# Side-chain changes in a nanobody against a PhnB-like protein

A phenylalanine on a loop of the target, meeting several nanobody side chains at once, is the most distinctive residue of this site. The target is a PhnB-like domain-containing protein from an Erysipelotrichaceae bacterium, possibly represented here by a single domain.

Target sequence: MIVPFMNFHGQCEEAVLYYQKIFNFTDPFFLKFAMVPNVPFAIPEDYGNKIMFTEFTIADQKVFACDVYPGMPSNVGQSVSLNVIHSSLDDIQSWFDALSKDGIVGMPIQATTWAPQYGSCTDKYGIVWQFSWNK

Starting nanobody (VHH): QVQLQESGGGLVQAGGSLRLSCAVSGISSSDYMAYWYRQAPGKQRELVAIITLLDLIGYADSAKGRFTISRDNTKNTVYLQMDNLKPEDTAVYYCNADDGIDDYWGQGTQVTVSS

Co-folded model of the target and the binder:
Amino acid sequence: MIVPFMNFHGQCEEAVLYYQKIFNFTDPFFLKFAMVPNVPFAIPEDYGNKIMFTEFTIADQKVFACDVYPGMPSNVGQSVSLNVIHSSLDDIQSWFDALSKDGIVGMPIQATTWAPQYGSCTDKYGIVWQFSWNK
Amino acid sequence: QVQLQESGGGLVQAGGSLRLSCAVSGISSSDYMAYWYRQAPGKQRELVAIITLLDLIGYADSAKGRFTISRDNTKNTVYLQMDNLKPEDTAVYYCNADDGIDDYWGQGTQVTVSS
């Protein structure tokens, strides 16, 4: 099994709550760094409230998220994206519009040769999303 | 079908130790996050400890350094080792299993710490 793991740099809780408003998944539990014993790295004084681990569900797929340790490499790229395959075009349009509102539209929702309706966007946290309607 | 049963509670003097067990059936040990909660009389239920799907462990401030959560996957059992107990640790302790869809609760076990 492969599970998407979203890595944030201090904004994990904010981002996950933003996704919760869009996708309407149930309340996630946020495991904070202050709750974790014997962390192996020096933690900045306000990092205790940052997220060591959380999980939520989008379109029946479990997703993990965290705030990376300070000093960990950061690279917001486009080599990997989240492709939401879903049977409700109304849901797809609503999710796409919400994610792209403060982000960048890659391809507007439209018919393509590989999907009856497809769109792509990058959200305000730099996450690349694709949506594929499967009727 | 999913059932949780706590055991190991009882009366202990301050400074003593107890080990709580939560036997889980009807769900694989790889499919749930496990929690220990406690509720003292007249207080809200509070988190004590968590072990996540990736075996990451967290504690509430009141438990950190004194309590240890663990899981035996072969017995599908979750433990709470409680050391250096204090009268303020007196509560009913509940285990909880969360599979991402539903929460499952045990009946609770009473822990009483005398001064």

Residues are numbered sequentially along each chain, not by an antibody scheme. The phenylalanine is the target's F29, which initially touches Y35, L47 and I50 of the binder. All structures and effects below are computed predictions, plausible but untested by experiment. Each mutant is built on the current lead, at first the starting design, and compared with it.

## 1. I50R

The predicted outcome of I50R for engagement of the target is a large loss. The binder's I50, in CDR2, rests against the target's F29, whereas the arginine mutant cannot be placed reliably on the target. A long, charged side chain probably suits this hydrophobic contact poorly, and I50 stays.

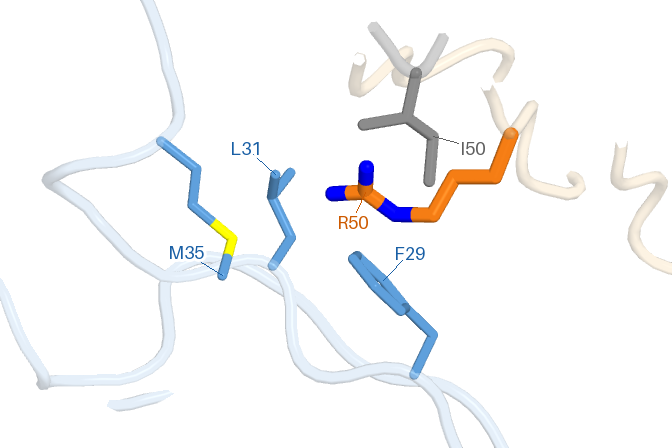
I50R near the target's F29, L31 and M35, with the old side chain in gray, the new one in orange and target residues in blue. Each close-up shows one of several predicted models, with close polar atoms joined by dashes; the text counts only contacts that most of the models share.

## 2. Y35W, L54F and Y59M

Carrying Y35W, L54F and Y59M, the binder is expected to attach far less firmly. In the lead, Y35 meets the target's F29, L54 meets its F53 and F64, and Y59 lies against its P37 while forming a backbone hydrogen bond with its M35. The mutant has no dependable bound arrangement. No single mutation can be blamed, and all are discarded.

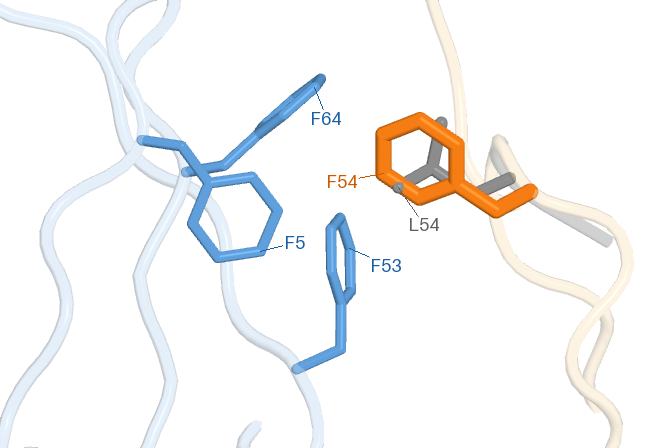
L54F beside the target's F5, F53 and F64.

## 3. I50V, T52R and D99Q

With I50V, T52R and D99Q, predicted binding falls far below that of the current lead. The binder's I50 and T52 normally contact the target's F29 and F53, respectively, while D99 in CDR3 only grazes its K62. The mutant's position is uncertain. An arginine crowding the aromatic surface is one possible cause, but the effects cannot be separated, and none of the mutations is kept.

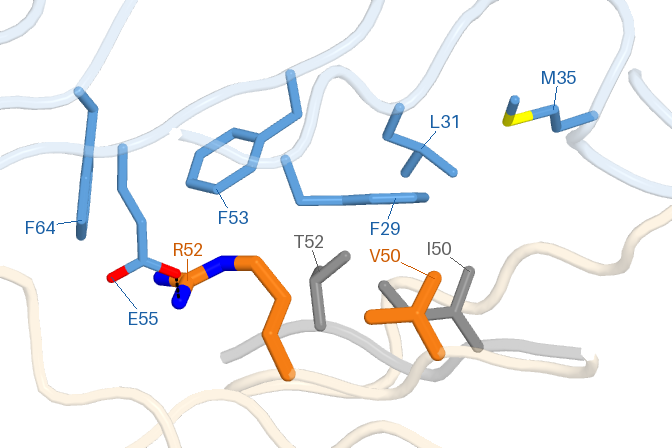
T52R and I50V among the target's F29, L31, F53 and E55.

## 4. G100Y

The G100Y mutant's affinity is estimated to be much lower than that of the current lead. The binder's G100, in CDR3, only brushes the target's K62, and with tyrosine no credible complex emerges. The slight original contact does not explain this, although the loop may need glycine's small size or flexibility. Glycine remains.

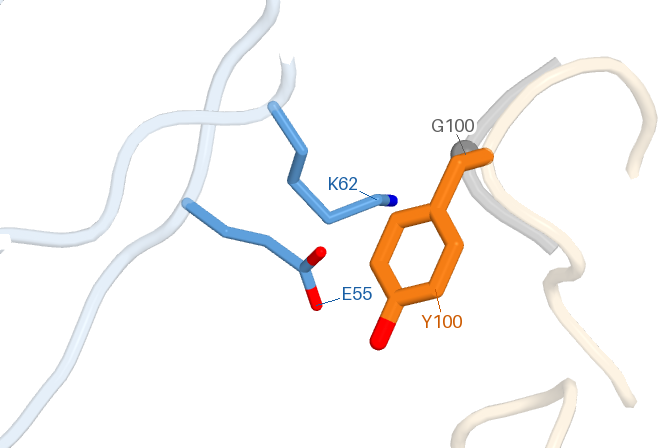
G100Y, laid onto the earlier design's pose, near the target's E55 and K62.

## 5. L53I

Were the binder to take on L53I, the expected result would be an improvement in binding. Leucine at this CDR2 position contacts only the target's K62, whereas isoleucine also reaches its F53 and F64. Branching closer to the backbone apparently brings hydrophobic surface against these rings. This mutant becomes the current lead.

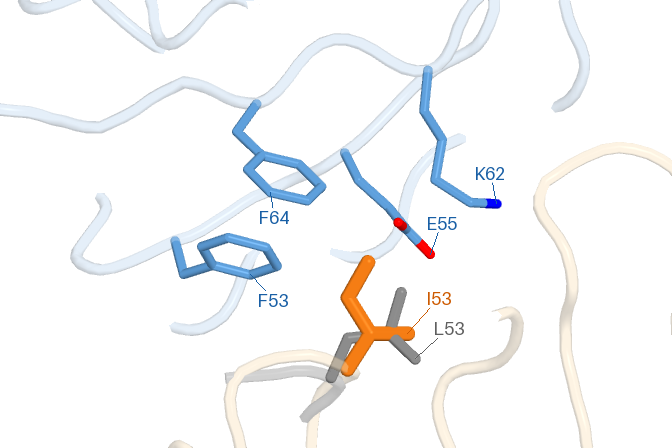
L53I with the target's F53, E55, K62 and F64.

## 6. I50F

I50F appears, in the model, to impair binding severely. The binder's isoleucine sits against the target's F29, but the phenylalanine mutant finds no convincing way to bind. As arginine also fares badly here, size or shape probably matters, and hydrophobicity alone seems insufficient. I50 is retained.

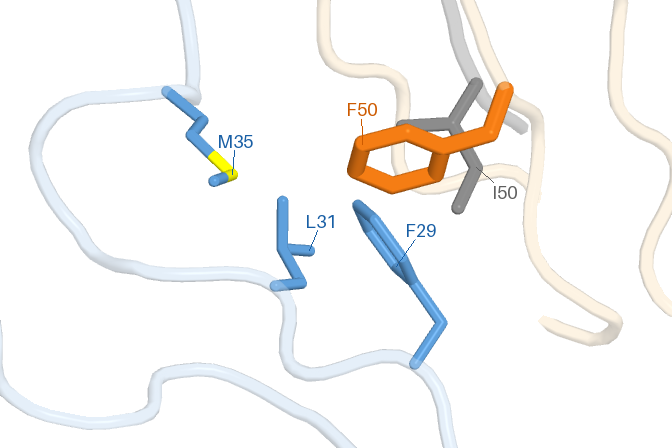
I50F near the target's F29, L31 and M35.

## 7. T52D

For T52D, the computed outcome is a large loss of engagement. The binder's T52, in CDR2, touches the target's F53, and with aspartate the complex is no longer well defined. Burying a charge beside an aromatic ring and near the target's acidic E55 is likely to be costly. The lead keeps its threonine.

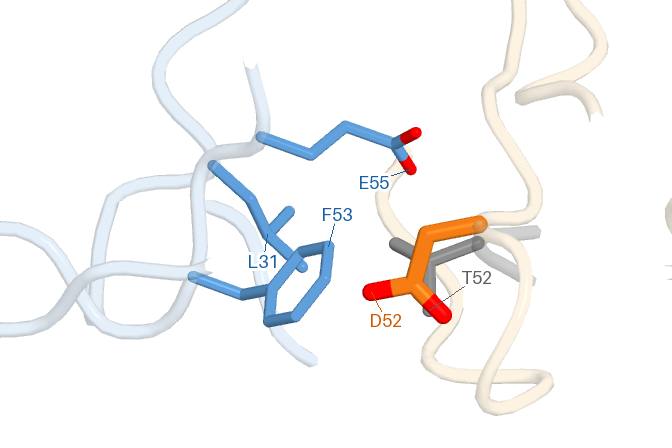
T52D beside the target's L31, F53 and E55.

## 8. D31A

Carrying D31A, the binder is predicted to attach about as firmly as the current lead. Its D31, in CDR1, forms a backbone hydrogen bond to the target's K62, while alanine leaves only a marginal contact. Neither that bond nor the acidic side chain seems essential. The mutation is not carried forward.

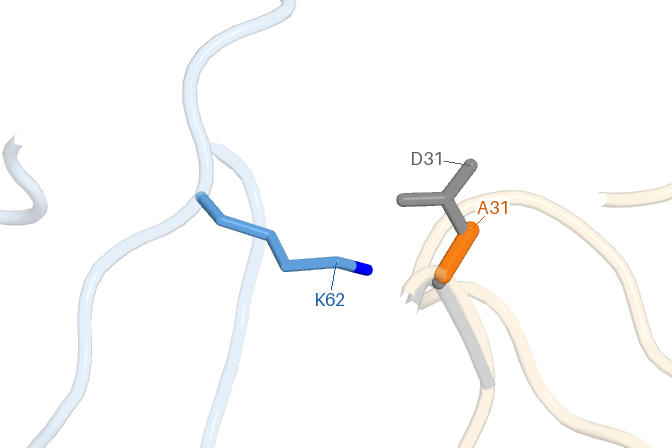
D31A next to the target's K62.

## 9. D98R

D98R raises predicted binding above that of the current lead. The binder's D98, in CDR3, just skims the target's E55, and arginine skims both E55 and F29. Such faint contacts do not account for the gain, though exchanging a negative charge for a positive one near a glutamate may help. This mutant takes over as the lead.

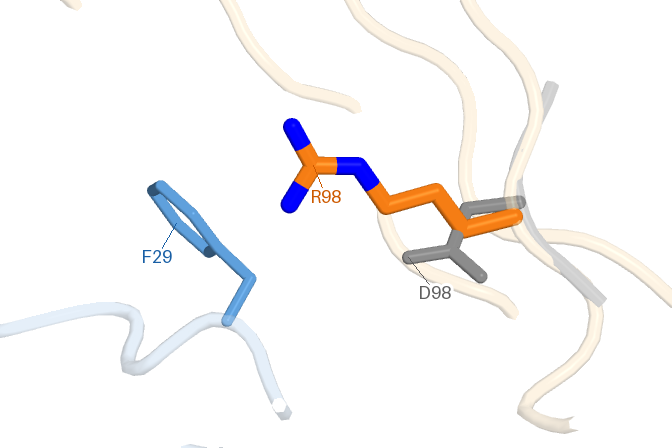
D98R near the target's F29.

## 10. G100L

The G100L mutant's affinity is estimated to be lower than the current lead's. In this lead, the backbone of G100 forms hydrogen bonds to the target's T26 and T57. Leucine keeps the former, loses the latter, and lies against the target's E55, F56 and K62. The neighbouring binder residue D99 also loses its backbone bond to K62. The added nonpolar contact apparently fails to repay these losses, so G100 stays.

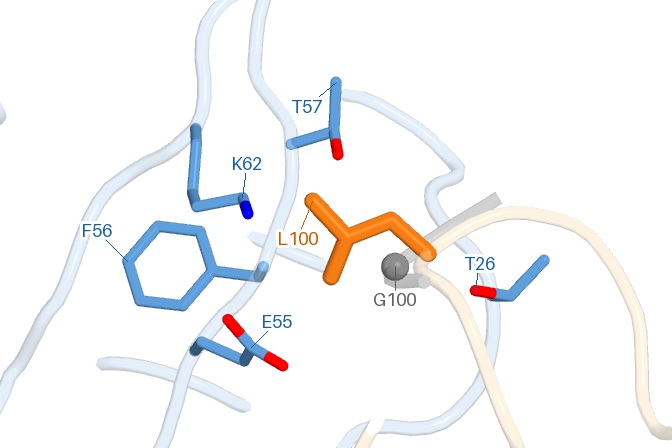
G100L among the target's T26, E55, F56, T57 and K62.

## 11. G100Y

Were the current lead to take on G100Y, the modelled result would be a loss of binding, smaller than that of G100Y in the starting design. Tyrosine keeps the backbone bond to the target's T26 and leans on its T57 and K62, but glycine's bond to T57 disappears. The binder's D99 again loses its bond to K62, and its M33 leaves the target's F53. Both bulky replacements thus seem to disturb the loop's backbone contacts, and glycine is retained.

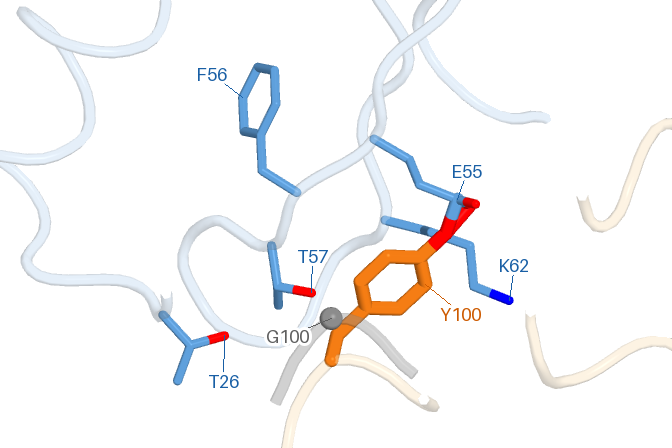
G100Y among the target's T26, E55, T57 and K62.

## 12. M33S

M33S appears to improve predicted binding. The binder's methionine, in CDR1, lies against the target's F53 and E55, while serine gives up that packing and forms a hydrogen bond to E55. A small hydroxyl-bearing side chain is probably a better partner for the carboxylate than a long nonpolar one. The mutant becomes the current lead.

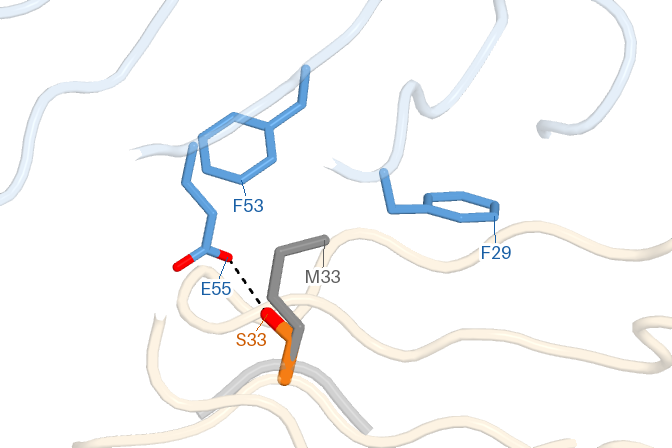
M33S with the target's F29, F53 and E55.

## 13. I57P

The predicted outcome of I57P for engagement is essentially no change. At this CDR2 position, isoleucine and proline alike only skirt the target's M35, V36 and P37. The binder's framework residue K64 loses contact with that M35, at no evident cost. The position seems peripheral, and the lead is unchanged.

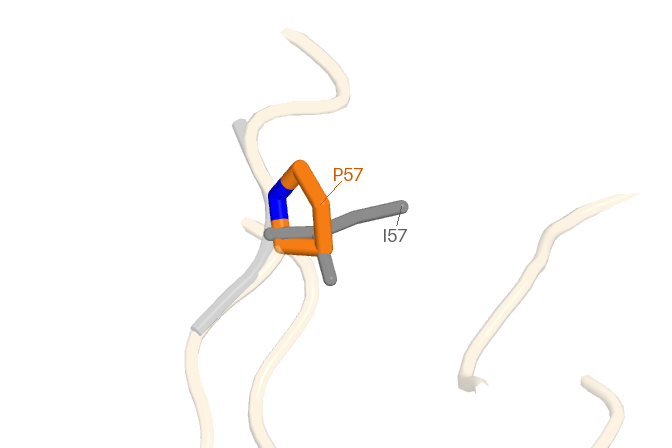
I57P, with no target residue close enough to be drawn.

## 14. I53V

With I53V, the binder is expected to hold the target about as firmly as before. Valine preserves isoleucine's contacts with the target's F53 and F64 but not with its K62, to which the binder's D31 gains a backbone hydrogen bond. Reaching the rings, as both β-branched residues do, seems to be what matters. I53 stays.

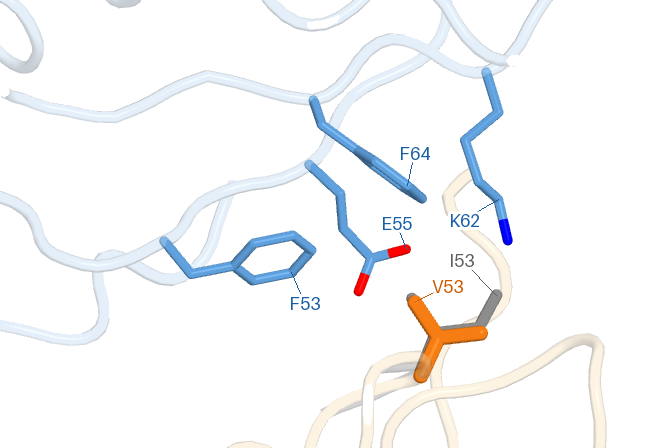
I53V with the target's F53, E55, K62 and F64.

## 15. I53A

I53A lowers computed binding relative to the current lead. Where the binder's isoleucine touches the target's F53, K62 and F64, alanine makes no lasting contact. A methyl group is presumably too short to reach the aromatic surface, and the mutation is dropped.

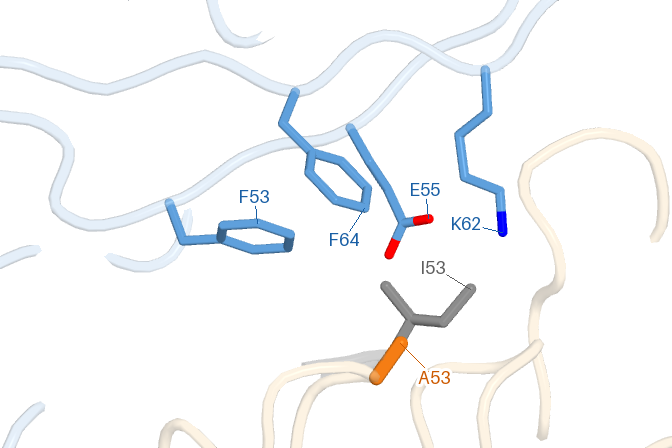
I53A with the target's F53, E55, K62 and F64.

## 16. L54F

The affinity of the L54F mutant is estimated to be below the current lead's. Both side chains at this CDR2 position meet the target's F53 and F64, but their neighbours respond to the exchange. The binder's I53 loses the target's F53 and K62, and its L56 trades the target's F53 for M52. The larger ring probably displaces the surrounding loop, so L54 is kept.

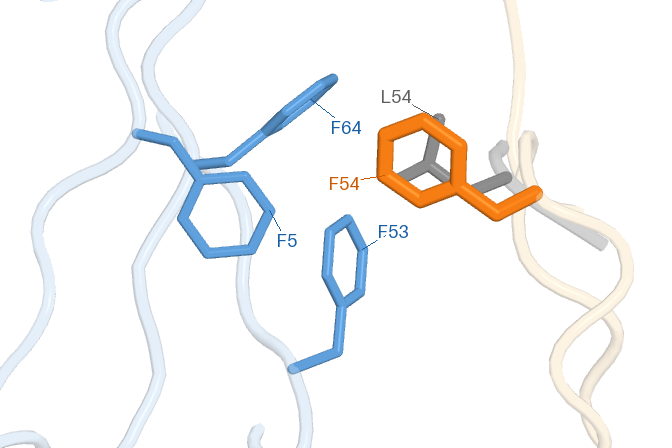
L54F beside the target's F5, F53 and F64.

## 17. Y35F

Were the binder to adopt Y35F, predicted binding would remain about the same. Tyrosine and phenylalanine both rest against the target's F29, which suggests that the ring supplies the contact and the hydroxyl adds little. The lead retains Y35.

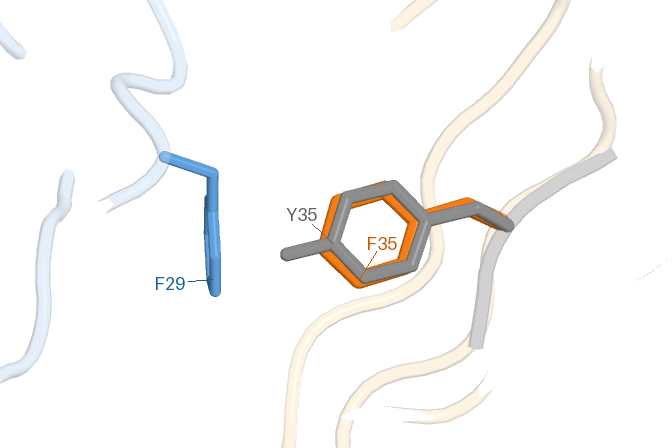
Y35F next to the target's F29.

## 18. L56I, I57P and I101D

Together, L56I, I57P and I101D appear to improve modelled binding. In CDR2, L56 contacts the target's F53, and isoleucine extends this to its L31 and V36, while the binder's position 57 stays marginal. In CDR3, I101 scarcely meets the target's T26, whereas aspartate lies against it and forms hydrogen bonds to its side chain and backbone. The binder's D99 exchanges its backbone bond to the target's K62 for a salt bridge, and its D31 gains a backbone bond to the same lysine.

Since I57P alone is neutral, the broader hydrophobic contact and the new polar bonds are the likelier sources of the gain, but neither is isolated. All three mutations are carried forward.

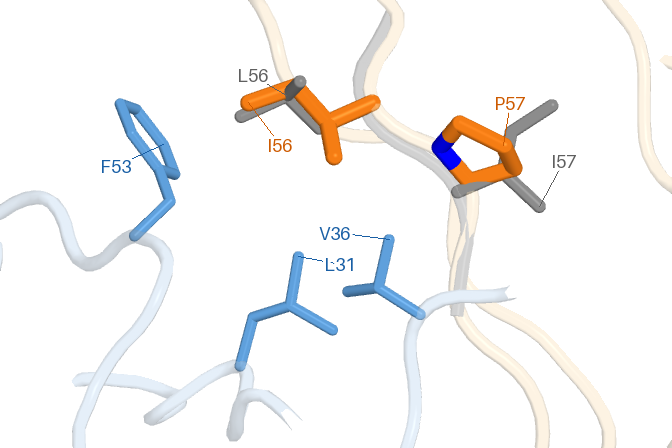
L56I and I57P, with the target's L31, V36 and F53.

## The resulting design

The best design overall combines M33S, L53I, L56I, I57P, D98R and I101D. It is predicted to bind far better than the starting nanobody, with a confidently modelled interface.

Final sequence: QVQLQESGGGLVQAGGSLRLSCAVSGISSSDYSAYWYRQAPGKQRELVAIITILDIPGYADSAKGRFTISRDNTKNTVYLQMDNLKPEDTAVYYCNARDGDDDYWGQGTQVTVSS

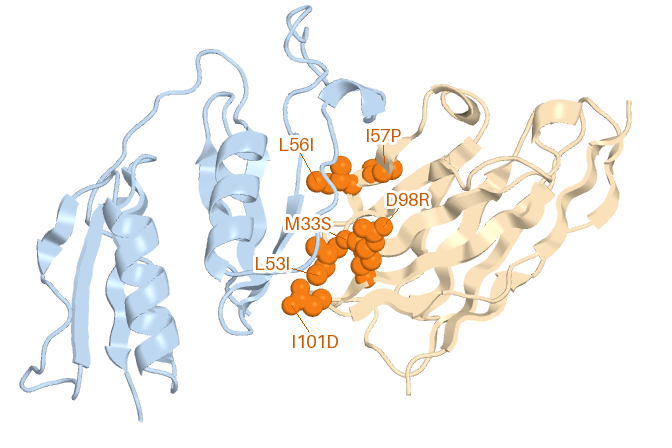
The whole final complex, with the target in pale blue, the binder in pale orange and the side chains that differ from the start as orange spheres.

## What this target wants from a binder

The predictions favor moderately sized side chains against the target's aromatic residues. Its F29 is met by the binder's I50, L47 and a ring at position 35, either tyrosine or phenylalanine. Its F53 and F64 are best served by isoleucine or valine at binder position 53 and leucine at 54, with T52 and I56 also covering F53. The binder's Y59 and K64 hold the backbone of the target's A34 and M35, though neither is varied alone.

Around this core, the predictions favor polar partners: serine at binder position 33 for the target's E55, arginine nearby at 98, and, on less direct evidence, aspartates at 99 and 101 for the target's K62 and T26. Binder position 100 does best as glycine, while 31 and 57 tolerate the replacements tried.

The changes to avoid in the binder, according to these predictions, are arginine or phenylalanine at 50, aspartate at 52, a side chain as short as alanine at 53, phenylalanine at 54, and bulk at 100.